# A nanobody against V-type ATP synthase subunit F

The surface this nanobody covers on its target, subunit F of the V-type ATP synthase from Candidatus Nanohaloarchaea, combines helices, strands and loops, with nonpolar side chains lying near acidic ones. All structures and changes in binding described here are computed, and none has been confirmed by measurement.

Target sequence: MRSIATLGTKDFNLGFKLAGVDKTYTDTSEFEQILDEGRHGILVVQGDTYQELPGRLRERADSSAEPVVVPLSEEAESERLDRKIKQAIGTDITE

Starting nanobody: QVQLAESGGGLVQPGGSLRLSCSASGGKFRIYVVGWYRQAPGKQRELVASILTVVVEKTNYADSVKGRFTISRDNVEKRVYLEMNNLKPEDTAVYYCNAFNARGQYWGQGTQVTVSS

Structure prediction before any mutation:
């Protein structure tokens, strides 16, 4: 069973809450614990938040399978984002 | 940044139908949630329906419109629709499109829906 969680500012998370995503995080200090616990199938991370993470944690995020980490940035890198979403849900289509 | 434009409002009799459309322009940034809100005179703006447009498509509806309204999207043209069926006088309001991307949220100017005999 794949659950979705988000990590970002309250405003970022609000959109996902309105769409029915129940678990959201605002505190980036929890990021490594979220990866370690593996409670979520997909973790959507606000792009600015993702870029502020130490490189070590970003490398862990890139290789994580549970959760699959999907960073959303202002300038979506469509191919990378599509690959991450495919990994998370098993489809080629993200829009 | 992202600019939203609503269309499709109008005057309709009870039991009638309308389809609202929301289009986005200026968007090289991925929109991840689109919502329809409505506001009647003297009342607070309320969520009517929302659609998650990244990761998976997931829809959500206010209880007052379930079974009557349907939200959907066209990824190619970046349009989101609200099909409104079996309209009632209490659905009368200005309907607003709302969208979120990684930078924040955006609102359209609204379109009037009036349900009256």
């Amino acid at each position: 069973m794949r659950s979705i969680a988000t990590l970002g500012t309250k405003d970022f998370n609000l959109g996902f809450k309105l769409a029915g995503v129940d678990k959201t995080y605002t505190d980036t200090s929890e990021f490594e614990q979220i990866l370690d616990e593996g409670r979520h199938g997909i973790l959507v991370v606000q792009g600015d938040t993702y870029q502020e993470l130490p490189g070590r944690l970003r490398e862990r995020a890139d290789s994580s399978a549970e959760p699959v980490v999907v960073p959303l940035s202002e300038e979506a890198e469509s191919e990378r984002l599509d690959r991450k979403i495919k990994q998370a849900i098993g489809t080629d289509i993200t829009e | 940044q992202v600019q939203l434009a609503e269309s499709g409002g109008g005057l309709v009799q009870p039991g009638g139908s309308l389809r609202l459309s929301c289009s986005a322009s200026g968007g090289k940034f991925r929109i991840y949630v689109v919502g329809w809100y409505r506001q009647a005179p003297g009342k607070q703006r309320e969520l009517v329906a929302s659609i998650l447009t990244v990761v998976v498509e997931k829809t959500n509806y206010a209880d007052s419109v379930k079974g009557r309204f349907t939200i959907s999207r066209d990824n190619v043209e970046k349009r989101v629709y609200l099909e409104m069926n079996n309209l009632k006088p209490e659905d009368t309001a200005v309907y607003y499109c709302n969208a979120f991307n990684a930078r924040g949220q955006y609102w359209g100017q609204g379109t009037q829906v009036t349900v009256s005999s």

Residues are numbered sequentially along each chain, without an antibody numbering scheme. Every mutation is in the nanobody, and each mutant is compared with the baseline, the best design up to that point.

At the outset, the nanobody's three binding loops (CDR1, CDR2 and CDR3) converge on the target helix that runs through Phe12, Gly15, Phe16 and Ala19. CDR1 and CDR3 also reach the target loop containing Glu74.

## The CDR2 tip and CDR3

The mutant with isoleucine in place of Val54 and threonine in place of Arg103 probably binds about as strongly as the starting design. In CDR2, the longer Ile54 keeps the contact with target Phe16 and adds Leu72 and Ile85. In CDR3, Thr103 still touches target Glu74 but cannot form arginine's salt bridge. The effects may cancel, or both may be small, and neither mutation is kept.

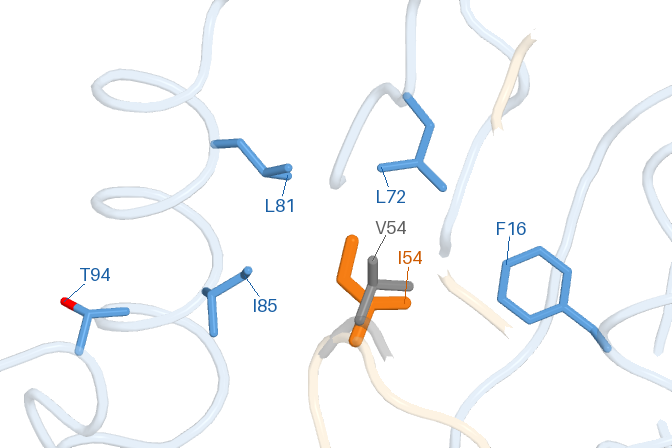
Isoleucine in place of Val54 near target Phe16, Leu72 and Ile85, with the old side chain gray, the new one orange and target residues blue. Each close-up shows one of several predicted models, with close polar atoms joined by dashes; the text goes by what most predictions agree on, which may be fewer bonds.

With tryptophan in place of Ala102, predicted affinity is neither gained nor lost. Alanine only grazes the target, whereas tryptophan lies against target Asp48, Ser73 and Glu74 and hydrogen-bonds through its backbone to Gln46. The nanobody's Phe29 and Arg103 lose some packing, which may offset this. Alanine stays.

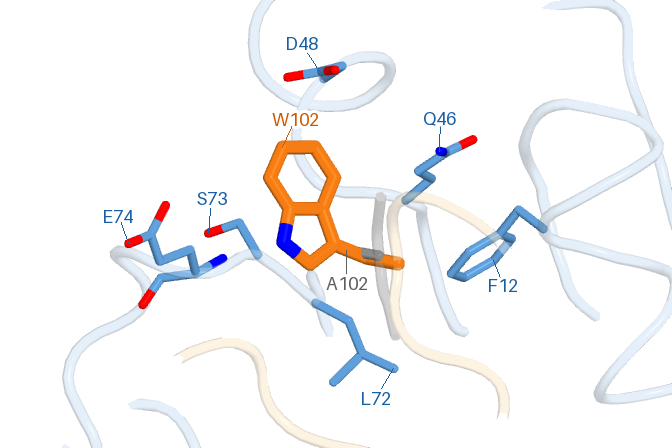
Tryptophan in place of Ala102, with target Gln46, Asp48, Ser73 and Glu74.

Checked in silico, leucine in place of Phe100 looks like a downgrade. The CDR3 phenylalanine rests on Leu14, Gly15 and Leu18 of the target helix, and the mutant cannot be placed reliably on the target. Glycine leaves a helix surface open, and a broad, flat ring may cover that spot better than a branched chain. Phenylalanine is retained.

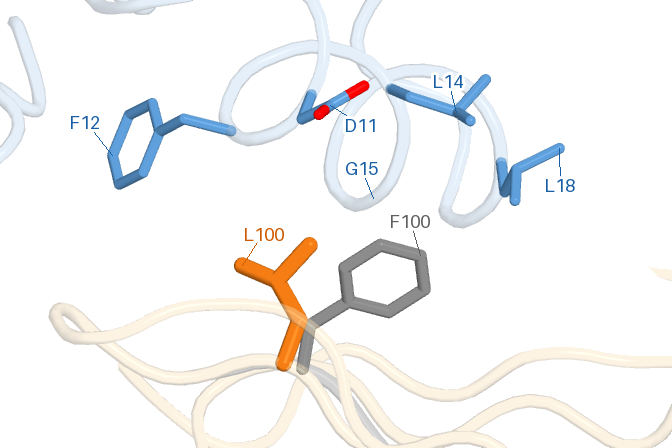
Leucine in place of Phe100, with target Leu14, Gly15 and Leu18.

## CDR1 and its neighbouring loops

With glutamine in place of Val33, binding rises in the model. Valine touches target Gly15 and Ala19. Glutamine gives up Ala19 but hydrogen-bonds to the backbone of Gly15, so a polar side chain seems to suit this accessible stretch of main chain. Nearby, the nanobody's Arg30 gains a hydrogen bond to the backbone of target Ala76, while Phe29 leaves target Glu75. This mutant becomes the baseline.

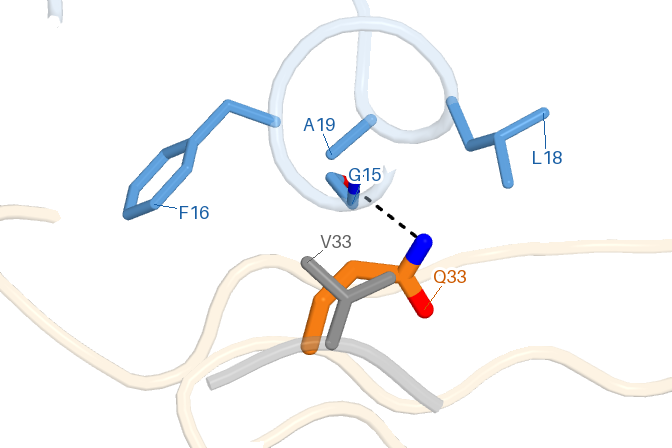
Glutamine in place of Val33, with target Gly15 and Ala19.

A mutant with serine in place of Arg30, asparagine in place of Leu52, arginine in place of Val54 and leucine in place of Ala102 probably binds far less strongly. In the baseline, Arg30 forms a salt bridge with target Asp82, Leu52 and Val54 both lie on target Phe16, and the backbone of Ala102 bonds to target Gln46. The mutant has no dependable binding geometry. Polar groups beside Phe16 are a plausible cause, but no mutation can be singled out, and all are dropped.

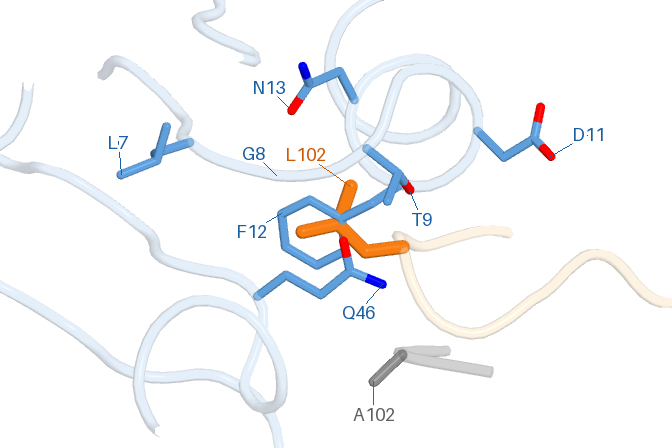
Leucine in place of Ala102, laid onto the earlier design's pose near target Asp11, Phe12 and Gln46.

As a result of isoleucine in place of Arg30, predicted affinity is gained. Arginine touches target Leu81 and bonds to Asp82 and the backbone of Ala76, whereas isoleucine merely brushes Leu72. The nanobody's Lys28 also loses a backbone hydrogen bond to target Ala76. The contacts do not explain the gain, but Ile30 joins the baseline.

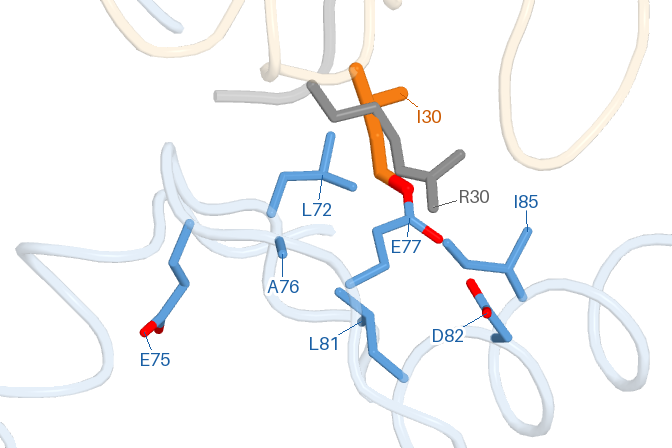
Isoleucine in place of Arg30, with target Leu72, Ala76, Leu81 and Asp82.

Arginine in place of Lys28, tryptophan in place of Phe29, valine in place of Leu52 and arginine in place of Val55 together look like a severe downgrade in silico. Lys28 has little contact to lose, but Phe29 rests on target Glu74, Leu52 on Phe16 and Ala19, and Val55 on Ile4 and Ile42. No convincing complex emerges for the mutant. Shortening Leu52 or pushing a charge against the target's isoleucines could be responsible, though neither is tested alone. The baseline stands.

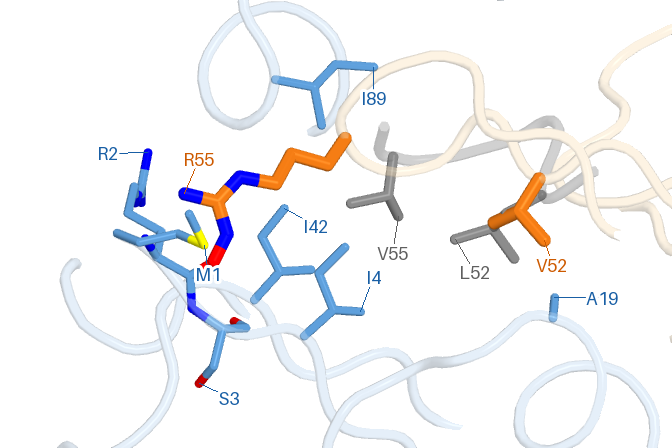
Arginine in place of Val55 and valine in place of Leu52, with target Ile4, Ala19 and Ile42.

Modelled binding drops with serine in place of Phe29, valine in place of Gln33, arginine in place of Lys58 and threonine in place of Asn101. Ser29 scarcely reaches target Glu74, Val33 forfeits the hydrogen bond to target Gly15, and position 58 shifts from target Gly20 to Ile4. Position 101 makes no lasting contact in either form. The nanobody's Leu52 also leaves target Ala19, and Ala102 loses its bond to target Gln46. The drop fits the earlier preference for Gln33, although the other mutations may contribute. None is kept.

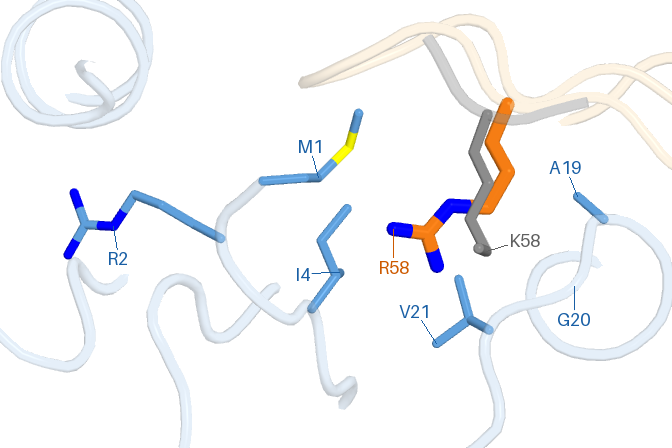
Arginine in place of Lys58, with target Ile4, Gly20 and Val21.

## The target's amino terminus and the flanks of its helix

The mutant with tyrosine in place of Val56 probably binds about as strongly as the baseline. This CDR2 valine hardly meets target Ile4, while tyrosine spreads over Met1, Arg2, Ile4 and Ile89 and hydrogen-bonds to the backbone of Arg2. The ring evidently fits, but the added contacts bring no clear predicted benefit, and valine stays.

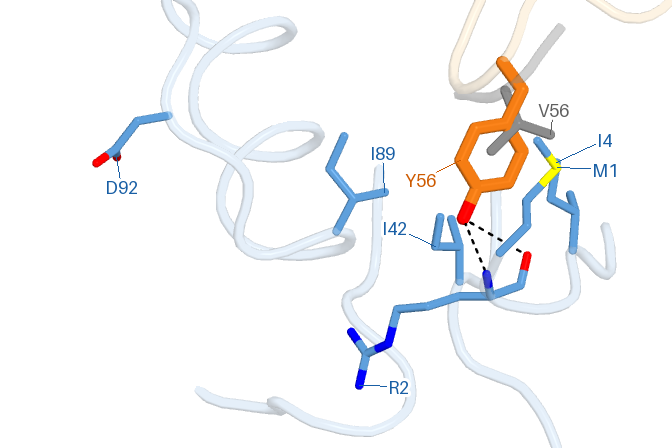
Tyrosine in place of Val56, with target Met1, Arg2, Ile4 and Ile89.

With arginine in place of Lys28 and valine in place of Ala102, computed affinity is neither gained nor lost. Arg28 settles against target Glu75, which lysine only skims. Val102 keeps the backbone bond to target Gln46 and adds packing on Phe12, Leu72, Ser73 and Glu74. Despite the fuller contact, the pair is not adopted.

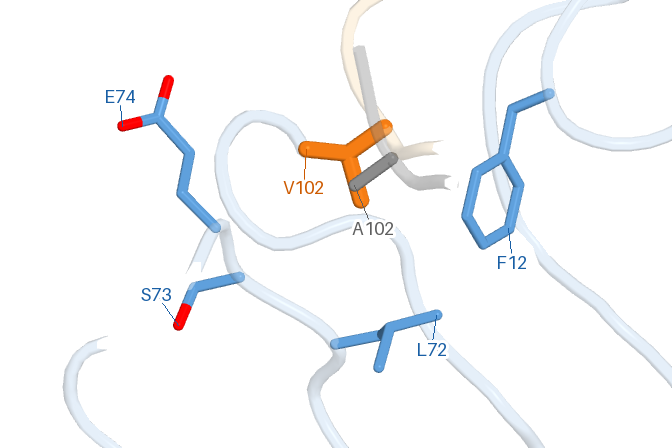
Valine in place of Ala102, with target Phe12, Leu72, Ser73 and Glu74.

Checked in silico, asparagine in place of Ile30 with valine in place of Phe100 looks like a major downgrade. The model finds no trustworthy placement for this mutant. Ile30 has little contact in the baseline, so suspicion falls on removing the ring from target Leu14, Gly15 and Leu18. That agrees with the Leu100 result, though Asn30 may add to the damage. Both mutations are discarded.

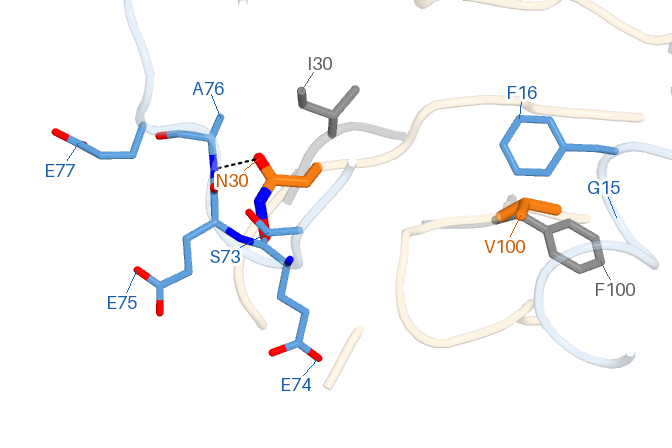
Asparagine in place of Ile30 and valine in place of Phe100, with target Gly15, Phe16, Glu74 and Glu75.

With arginine in place of Lys28, isoleucine in place of Val54, tyrosine in place of Val56 and methionine in place of Lys58, binding rises in the model. Arg28 forms a salt bridge with target Glu74 and a backbone hydrogen bond with Glu75. Ile54 touches target Phe16 and Leu72, as valine does in the baseline. Tyr56 again covers the target's amino terminus, now including Ile42, and the uncharged Met58 extends from target Gly20 to Val21.

Arg28, Ile54 and Tyr56 have each appeared in a mutant with no clear predicted effect, so the gain may come from Met58 or from the combination. All four enter the baseline.

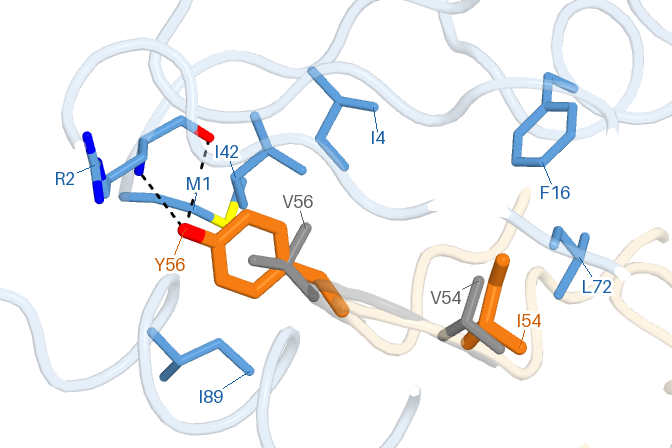
Tyrosine in place of Val56 and isoleucine in place of Val54, with target Met1, Arg2, Ile4, Phe16 and Leu72.

## The target's acidic loop and strands

The mutant with lysine in place of Ile30 probably binds about as strongly. In the new baseline, Ile30 lies against target Leu72, Glu74, Glu75 and Leu81 and shares a backbone hydrogen bond with Ser73. Lysine retains only Leu81, while the nanobody's Ile54 picks up target Ile85. The close packing of Ile30 thus appears dispensable, though isoleucine stays.

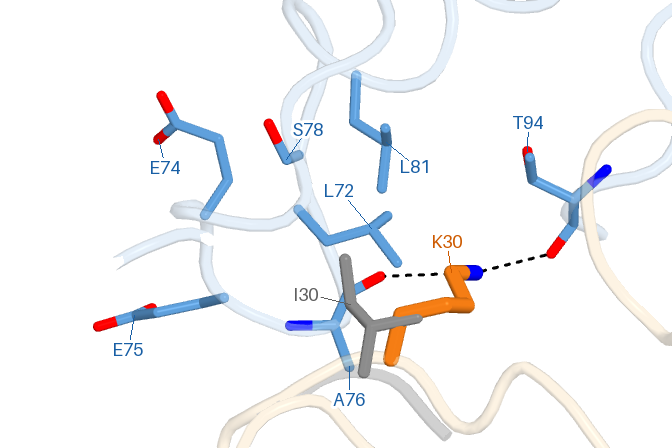
Lysine in place of Ile30, with target Leu72, Glu74, Glu75 and Leu81.

With methionine in place of Ala102, expected affinity is neither gained nor lost. The backbone bond to target Gln46 persists, and the longer side chain adds packing on Gln46, Gly47 and Glu74. As with tryptophan, extra bulk seems merely tolerated, and alanine remains.

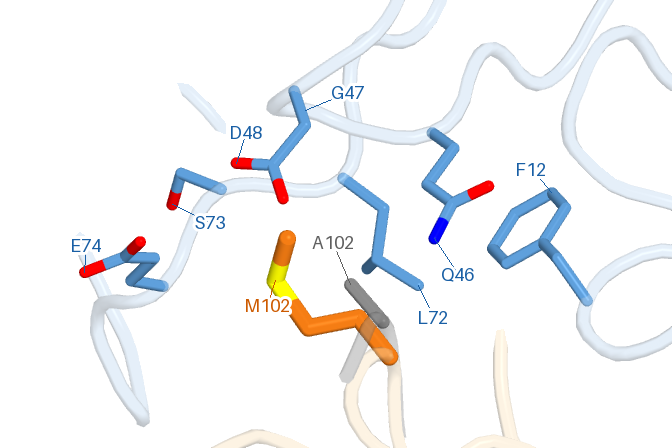
Methionine in place of Ala102, with target Gln46, Gly47 and Glu74.

Histidine in place of Arg28 with arginine in place of Ile30 looks like an even trade in silico. His28 loses the bonds to target Glu74 and Glu75. Arg30 gives up most of isoleucine's packing but restores the salt bridge to target Asp82 and the hydrogen bond to the backbone of Ala76. One set of polar contacts may substitute for the other, and the baseline is unchanged.

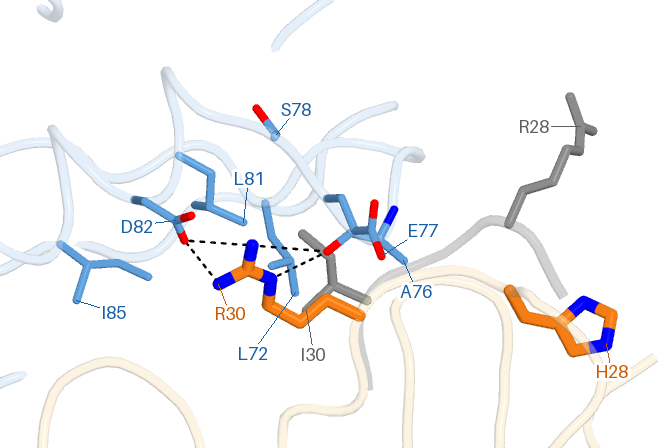
Arginine in place of Ile30 and histidine in place of Arg28, with target Ala76, Leu81 and Asp82.

With proline in place of Val55 and valine in place of Ala102, modelled binding rises. Pro55 keeps the contacts with target Ile4 and Ile42 and adds Val44; its ring suits these nonpolar strand residues and may stiffen CDR2. Val102 again packs against target Phe12 and Leu72 through Glu74. Target Glu74 now forms its salt bridge with the nanobody's Arg103 instead of Arg28. Val102 brought no clear predicted gain in its earlier pairing, which hints at proline, but the two are not separated here. Both are kept.

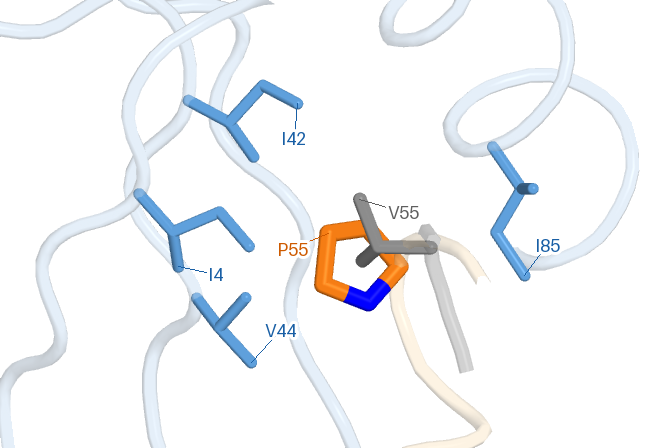
Proline in place of Val55, with target Ile4, Ile42 and Val44.

## The complete interface

This last mutant is the best overall. It carries Arg28, Ile30, Gln33, Ile54, Pro55, Tyr56, Met58 and Val102, has a confidently modelled interface, and is predicted to bind far better than the starting nanobody.

Final nanobody: QVQLAESGGGLVQPGGSLRLSCSASGGRFIIYQVGWYRQAPGKQRELVASILTIPYEMTNYADSVKGRFTISRDNVEKRVYLEMNNLKPEDTAVYYCNAFNVRGQYWGQGTQVTVSS

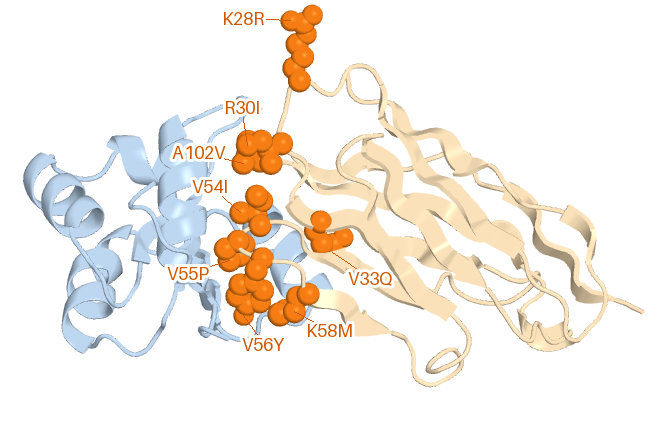
The whole final complex, with the target pale blue, the nanobody pale orange and side chains that differ from the start as orange spheres.

The predictions favor a binder that covers the target helix around Gly15 with both nonpolar packing and hydrogen bonds to its backbone. The clearest preferences are for an aromatic ring at nanobody position 100 and glutamine at 33. Tyr32, Ser50 and Leu52 contact this helix in both the starting and final designs, although none is varied alone.

Beside the helix, the models favor uncharged CDR2 residues as a group: proline at 55 against the target's strands, tyrosine at 56 over its amino terminus and methionine at 58 near its Gly20. The acidic loop seems more permissive. Nanobody position 30 does well with isoleucine but also accepts lysine, 102 accepts several sizes of nonpolar side chain, and target Glu74 can pair with arginine at either 28 or 103.

The main thing to avoid is a smaller aliphatic residue at 100. Shortening Leu52 and placing a charge at 54 or 55 are also suspect, though the evidence comes only from combined mutations. Added contacts alone often leave predicted binding unchanged.